# Antibody recognition of a charged helical face on toxin ParE1/3/4

The site on toxin ParE1/3/4 from Mesorhizobium posed a problem of mixed chemistry. Its helices displayed hydrophobic side chains among closely spaced acids and bases, so an antibody had to cover nonpolar surface while accommodating charges of both signs.

Target sequence: MAYKVTYRPLAVGDLDRIYDFIALDSAERAFSYVSRIRDHCDKLSEMPERGVPRDDLAPGVRTLSFERRVLIAYRVDHNAVRIVRVFYAGQDFPSEWVES

Starting antibody Fv: VH: EVQLQQSGPELVQPGASVKISCKTSGYDFTDLIFHWVKQSHGKSLEWIGGIIPLLNLASYKQSFKDKATLTVDKSSSTAYMELNSLTSEDSAVYYCATDGFKYWGQGTLVTVSA VL: DILLTQSPAILSVSPGERVSFSCRASQSVGDYLHWFQQRINGSPRLLIEYASDLKSGIPSRFSGSGSGTDFTLTINSVESEDIADYYCQQNLYPPYTFGSGTKLEIK

All structures were generated by modelling, and all effects on binding were predicted from those structures rather than measured. Each mutant was compared with the template, the best design up to that point. Antibody residues are labelled heavy or light and numbered sequentially along each chain; unlabelled residues belong to the target.

## Heavy Asp28 to Glu and light Pro94 to Phe

Heavy Asp28 formed a salt bridge with Lys4, and light Pro94 lay against Glu28, Arg29 and Ser32. With both replaced, predicted binding worsened. The longer glutamate lost the bridge, and the phenylalanine retained only Glu28. Either loss could have outweighed the contacts gained elsewhere.

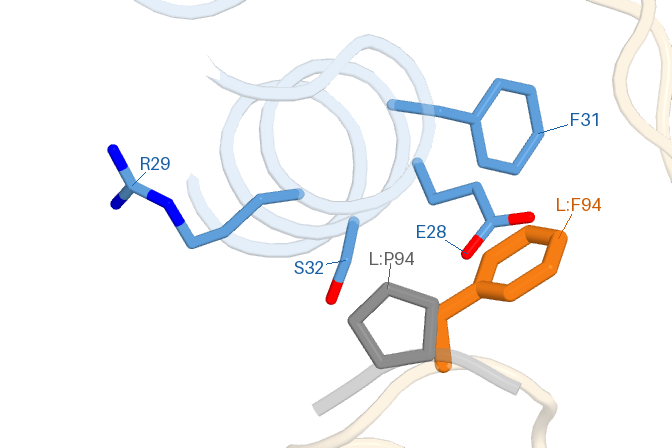
Light Pro94 to Phe beside Glu28, Arg29, Phe31 and Ser32, with the old side chain gray, the new one orange and target residues blue. These views use one predicted model apiece and draw its polar contacts as dashes; the text counts only contacts that most of the models share.

## Heavy Gly50 to Trp

Heavy Gly50, in CDR-H2, only grazed Phe31. By the model's reckoning, the tryptophan mutant was a far weaker binder. It yielded no reliable complex, suggesting that the space beside Phe31 could not admit an indole ring.

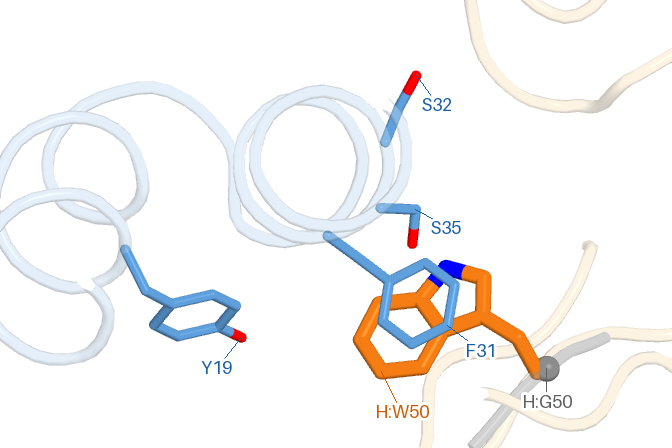
Heavy Gly50 to Trp, superimposed on the template's pose, near Tyr19, Phe31, Ser32 and Ser35.

## Heavy Ile52 to Leu and light Leu92 to Glu

Heavy Ile52 packed against Phe31, while light Leu92 rested on Arg36 and hydrogen-bonded through its backbone to Ser32 and Arg36. The mutant was predicted to bind more loosely. The new leucine kept Phe31 and reached Arg38. The glutamate paired with Arg36 but approached the like-charged Glu67, a possible penalty. The Ser32 bond and a bridge from heavy Lys65 to Glu28 also disappeared.

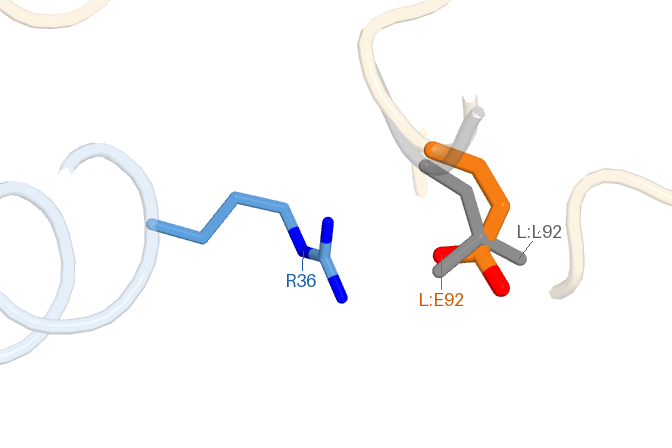
Light Leu92 to Glu beside Arg36.

## Heavy Ala58 to Lys and light Tyr93 to Leu

Heavy Ala58 scarcely reached Phe31, and light Tyr93 had no persistent target contact. The mutant behaved in the model as an improved binder and became the template. Both new residues remained peripheral, although heavy Leu57 gained packing on Phe31. The benefit may have been indirect, and the contacts did not explain it well.

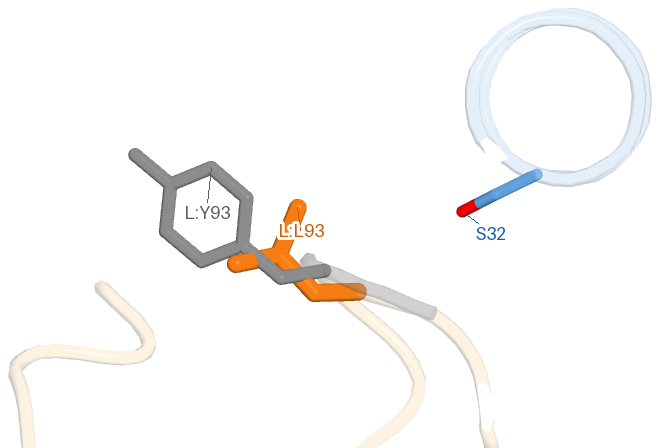
Light Tyr93 to Leu beside Ser32.

## Light Pro94 to Ala

In this template, light Pro94 of CDR-L3 contacted Glu28 and Ser32. Computed binding improved with alanine, which was carried forward. Its backbone hydrogen-bonded to Ser32, while light Leu92 gave up its bond to that serine. Removing proline frees an amide NH and relaxes the backbone, which may have helped the loop settle.

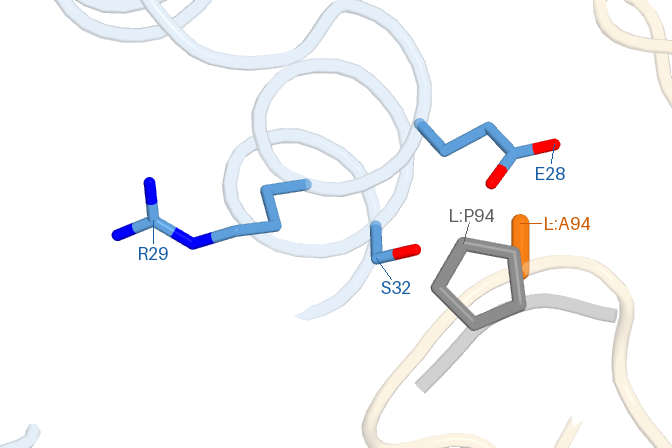
Light Pro94 to Ala near Glu28, Arg29 and Ser32.

## Heavy Ile52 to Gly

Heavy Ile52 supplied a branched hydrocarbon surface to Phe31. The model rated the glycine mutant a weaker binder. The position lost its target contact, and although heavy His35 and heavy Leu57 now met Phe31, they apparently could not replace the isoleucine's fit.

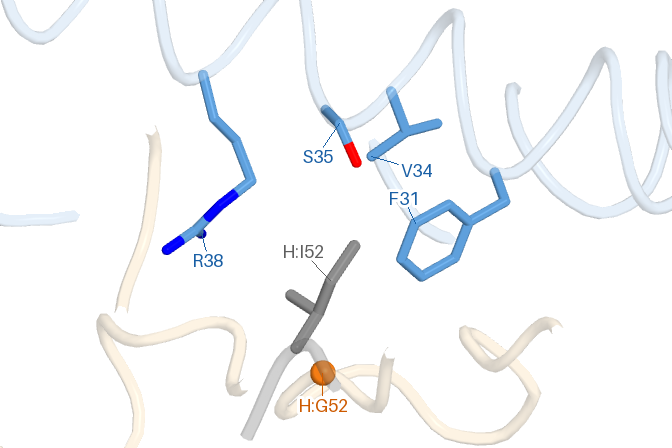
Heavy Ile52 to Gly near Phe31, Val34, Ser35 and Arg38.

## Light Ala94 to Lys and light Tyr96 to Val

Light Ala94 held its backbone bond to Ser32, and light Tyr96 brushed Phe31, Ser32 and Ser35. Binding was predicted to be much looser, and no dependable pose emerged. The added charge or the missing ring might have disturbed CDR-L3, but their effects could not be separated.

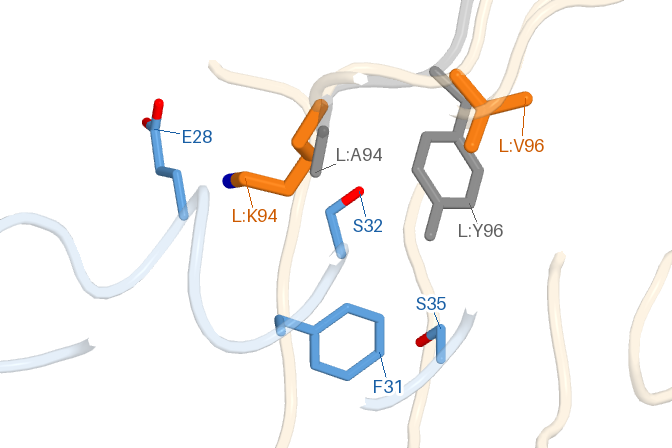
Light Ala94 to Lys and light Tyr96 to Val near Glu28, Phe31, Ser32 and Ser35.

## Heavy Leu57 to Val and light Leu92 to Tyr

Heavy Leu57 lay on Tyr19, and light Leu92 engaged Arg36 through packing and a backbone hydrogen bond. The mutant behaved as a better binder in the prediction and became the template. These contacts all persisted, and heavy His35 gained Phe31. An aromatic ring can associate favorably with arginine, though the valine could equally have contributed.

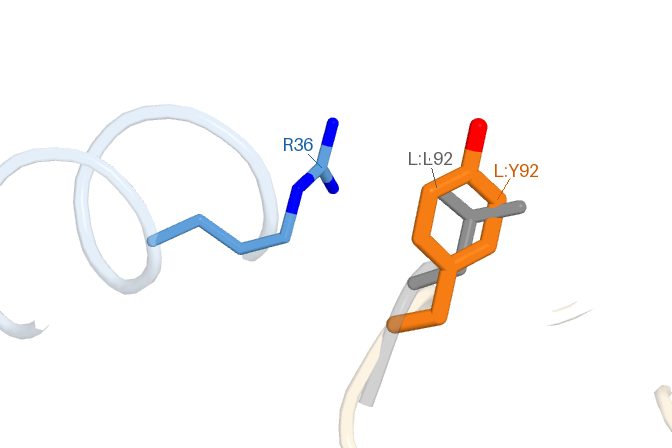
Light Leu92 to Tyr beside Arg36.

## Light Pro95 to Tyr

Light Pro95 made only glancing contact with Glu28. With tyrosine there, modelled binding worsened. The ring packed on Glu28 and salt bridges formed elsewhere, but light Tyr92 lost its packing on Arg36 and light Leu93 left Arg29. The proline had probably supported the loop's shape.

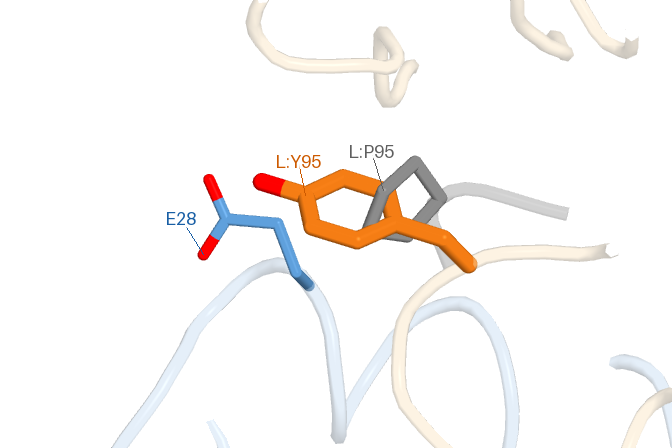
Light Pro95 to Tyr beside Glu28.

## Heavy Lys58 to Tyr and light Tyr50 to Glu

Heavy Lys58 skirted Tyr19 and Phe31, and light Tyr50 packed against Lys43. By the model's reckoning, the mutant bound about as well as the template, which was retained. The heavy tyrosine stayed peripheral, while the glutamate exchanged packing for a salt bridge to Lys43. The cost of stripping water from the charges may have offset their attraction.

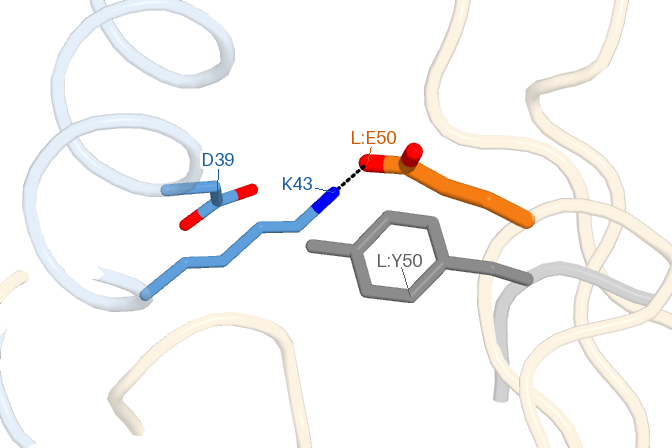
Light Tyr50 to Glu near Asp39 and Lys43.

## Heavy Asp99 to Met and light Ala94 to His

Heavy Asp99, in CDR-H3, sat close to the similarly charged Asp42. Light Ala94 touched Glu28 and hydrogen-bonded to Ser32. Binding was predicted to tighten, and both mutations entered the template. Methionine packed on Asp42, and heavy Lys65 regained its bridge to Glu28. Histidine kept the Glu28 contact without the Ser32 bond, which was evidently dispensable. Relief of repulsion was a plausible cause, although neither mutation was tested alone.

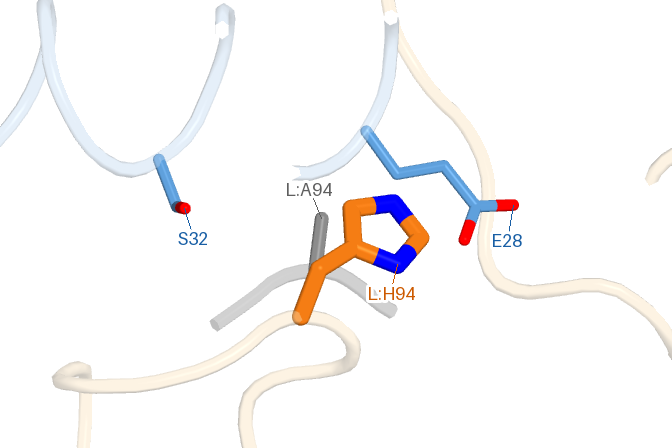
Light Ala94 to His near Glu28 and Ser32.

## Heavy Ile33 to Val and light His94 to Tyr

Heavy Ile33, in CDR-H1, spanned Ser35 and Arg38, and light His94 rested on Glu28. The mutant behaved as a compromised binder in the model. Tyrosine preserved the Glu28 contact, but the shorter valine lost Ser35. That gap may have mattered, as may the larger ring.

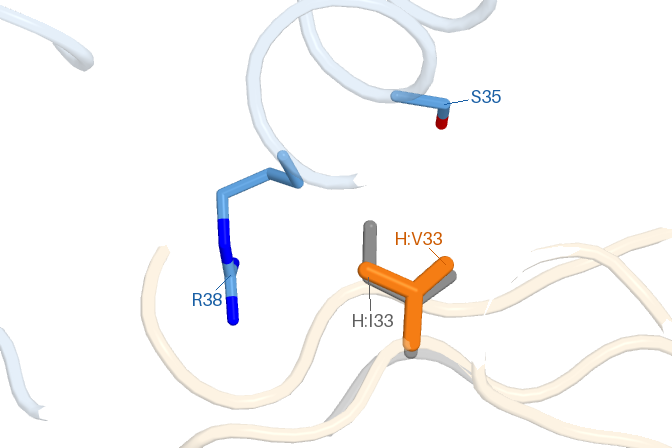
Heavy Ile33 to Val near Ser35 and Arg38.

## Heavy Gly50 to Met and heavy Gly100 to Ala

Heavy Gly50 and heavy Gly100 lay just within reach of Phe31 and Asp39, respectively. Predicted binding deteriorated sharply, leaving no credible pose. Crowding at heavy position 50 would agree with the tryptophan result, though the alanine might have contributed.

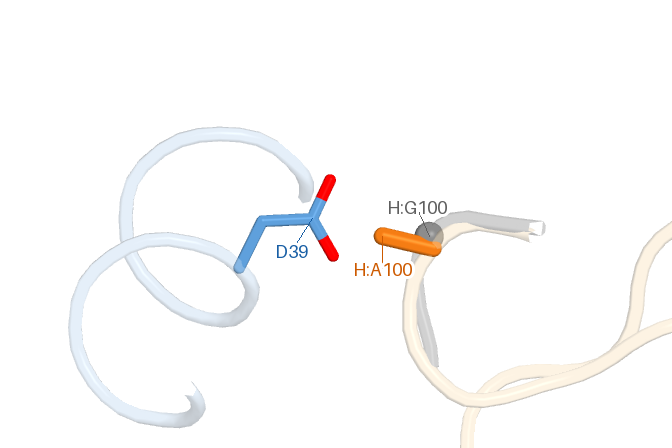
Heavy Gly100 to Ala, superimposed on the template's pose, beside Asp39.

## Heavy Leu32 to Ile and heavy Gly100 to Gln

Heavy Leu32 had marginal contact with Arg38, as did heavy Gly100 with Asp39. The model judged this mutant weaker. Isoleucine remained marginal and glutamine packed on Asp39, so the contacts left the decline unexplained. Heavy position 100 could nevertheless hold a side chain without loss of the pose, which cast further suspicion on the earlier heavy Met50.

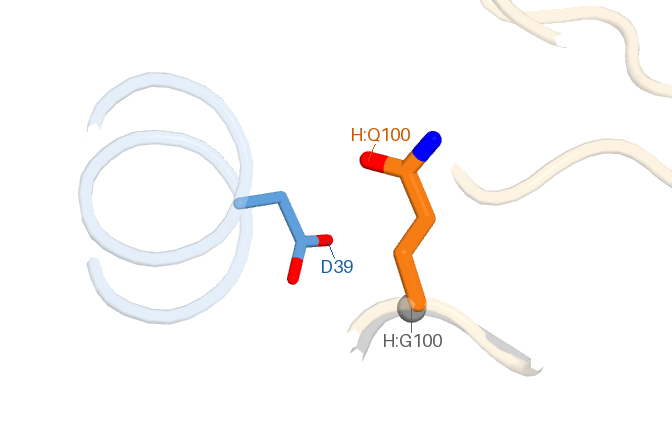
Heavy Gly100 to Gln beside Asp39.

## Heavy Ser59 to Trp

Heavy Ser59 sat against Phe31. The tryptophan mutant was predicted to bind far more loosely and could not be placed with confidence. As at heavy position 50, a bulky ring probably intruded on the space that Phe31 needed.

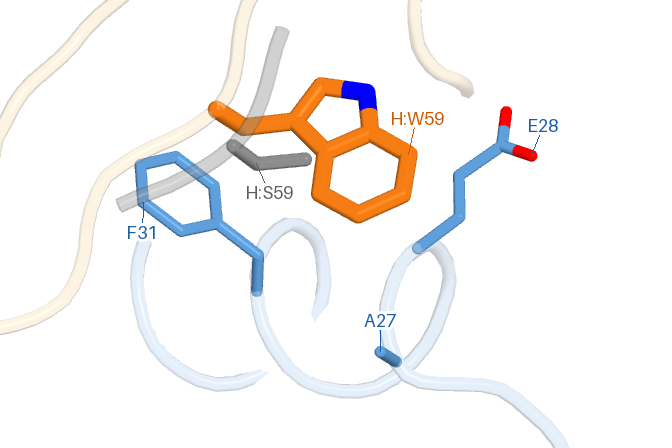
Heavy Ser59 to Trp near Ala27, Glu28 and Phe31.

## Heavy Leu54 to Tyr and light Tyr32 to Lys

Heavy Leu54 covered Tyr7 and Val12, while light Tyr32 packed on Arg36 and hydrogen-bonded to Glu67. The mutant behaved in the model as a severely compromised binder. The new tyrosine lost Tyr7. The lysine bridged to Glu67 but placed positive charge against Arg36, and light Tyr92 lost its packing there. Both patches may have suffered.

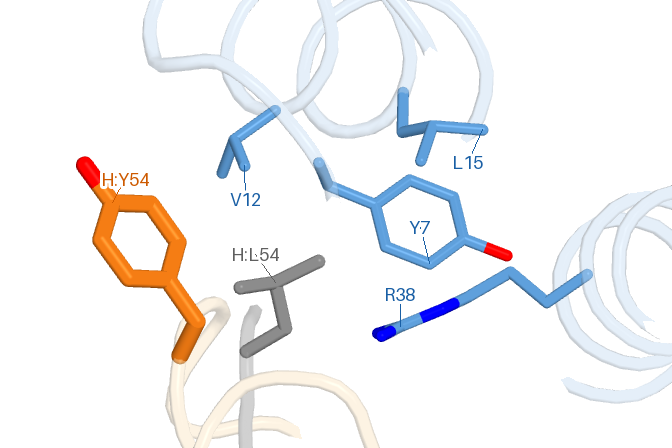
Heavy Leu54 to Tyr near Tyr7, Val12, Leu15 and Arg38.

## Heavy Leu54 to Met and light Tyr96 to Phe

Heavy Leu54 again lay on Tyr7 and Val12, with light Tyr96 lightly touching Phe31, Ser32 and Ser35. Predicted binding held roughly steady, and the template was kept. Methionine preserved the leucine's contacts and added Arg38, while phenylalanine packed on Ser32. Flexible aliphatic character and an intact ring, respectively, appeared sufficient.

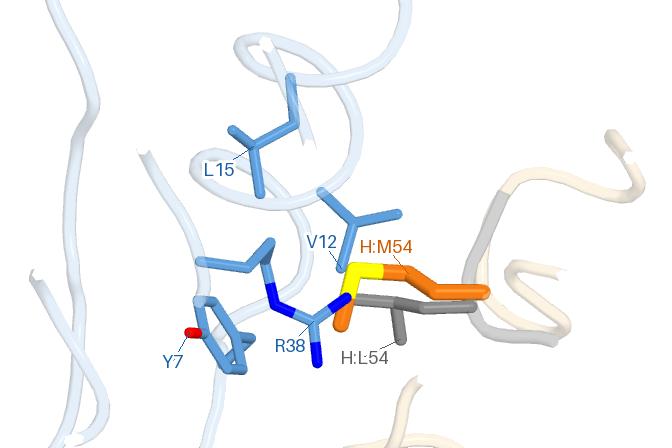
Heavy Leu54 to Met near Tyr7, Val12, Leu15 and Arg38.

## Heavy Tyr27 to Asp and heavy Ile33 to Tyr

Heavy Tyr27 packed on Lys4 and hydrogen-bonded to the backbone of Val5, and heavy Ile33 contacted Ser35 and Arg38. The model ranked the mutant below the template. Aspartate formed a salt bridge with Lys4 but lost the Val5 bond. The new tyrosine hydrogen-bonded to Asp39 and Asp42 but, like valine before it, lost Ser35. The added polar contacts apparently did not repay these losses.

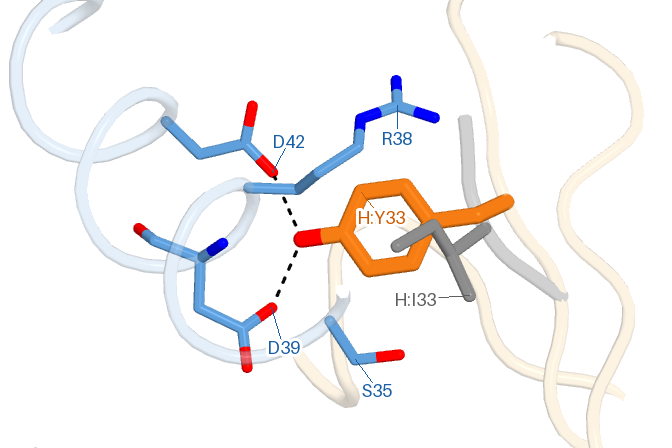
Heavy Ile33 to Tyr near Ser35, Arg38, Asp39 and Asp42.

## What the target asked of a binder

The best design carried heavy Val57, heavy Lys58, heavy Met99, light Tyr92, light Leu93 and light His94. Its interface was modelled with confidence, and its predicted binding far exceeded that of the starting antibody.

Final antibody Fv: VH: EVQLQQSGPELVQPGASVKISCKTSGYDFTDLIFHWVKQSHGKSLEWIGGIIPLLNVKSYKQSFKDKATLTVDKSSSTAYMELNSLTSEDSAVYYCATMGFKYWGQGTLVTVSA VL: DILLTQSPAILSVSPGERVSFSCRASQSVGDYLHWFQQRINGSPRLLIEYASDLKSGIPSRFSGSGSGTDFTLTINSVESEDIADYYCQQNYLHPYTFGSGTKLEIK

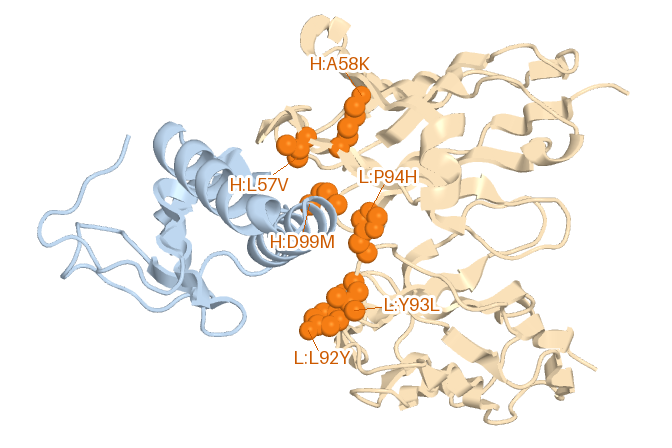
The whole final complex, with the target pale blue, the antibody pale orange and side chains that differ from the start as orange spheres.

The predictions favored aliphatic side chains on the hydrophobic surface: heavy Ile52 on Phe31, leucine or methionine at heavy 54 on Tyr7 and Val12, heavy Leu55 on Leu15, and heavy Val57 on Tyr19. Beside Phe31, they favored keeping heavy Gly50 and heavy Ser59 small.

On the polar surface, the preferred designs mostly used uncharged partners, though much of this evidence came from paired mutations. Heavy Tyr27 met Lys4 and Val5, heavy Ile33 spanned Ser35 and Arg38, and heavy Met99 faced Asp42. Light Tyr32 and light Tyr92 covered Arg36, and CDR-L3 fared best with histidine at light 94, proline at light 95 and a ring at light 96.

The predictions argued against bulk beside Phe31, charges near like charges, and giving up established packing for a salt bridge, a trade that never appeared in a mutant with improved computed binding.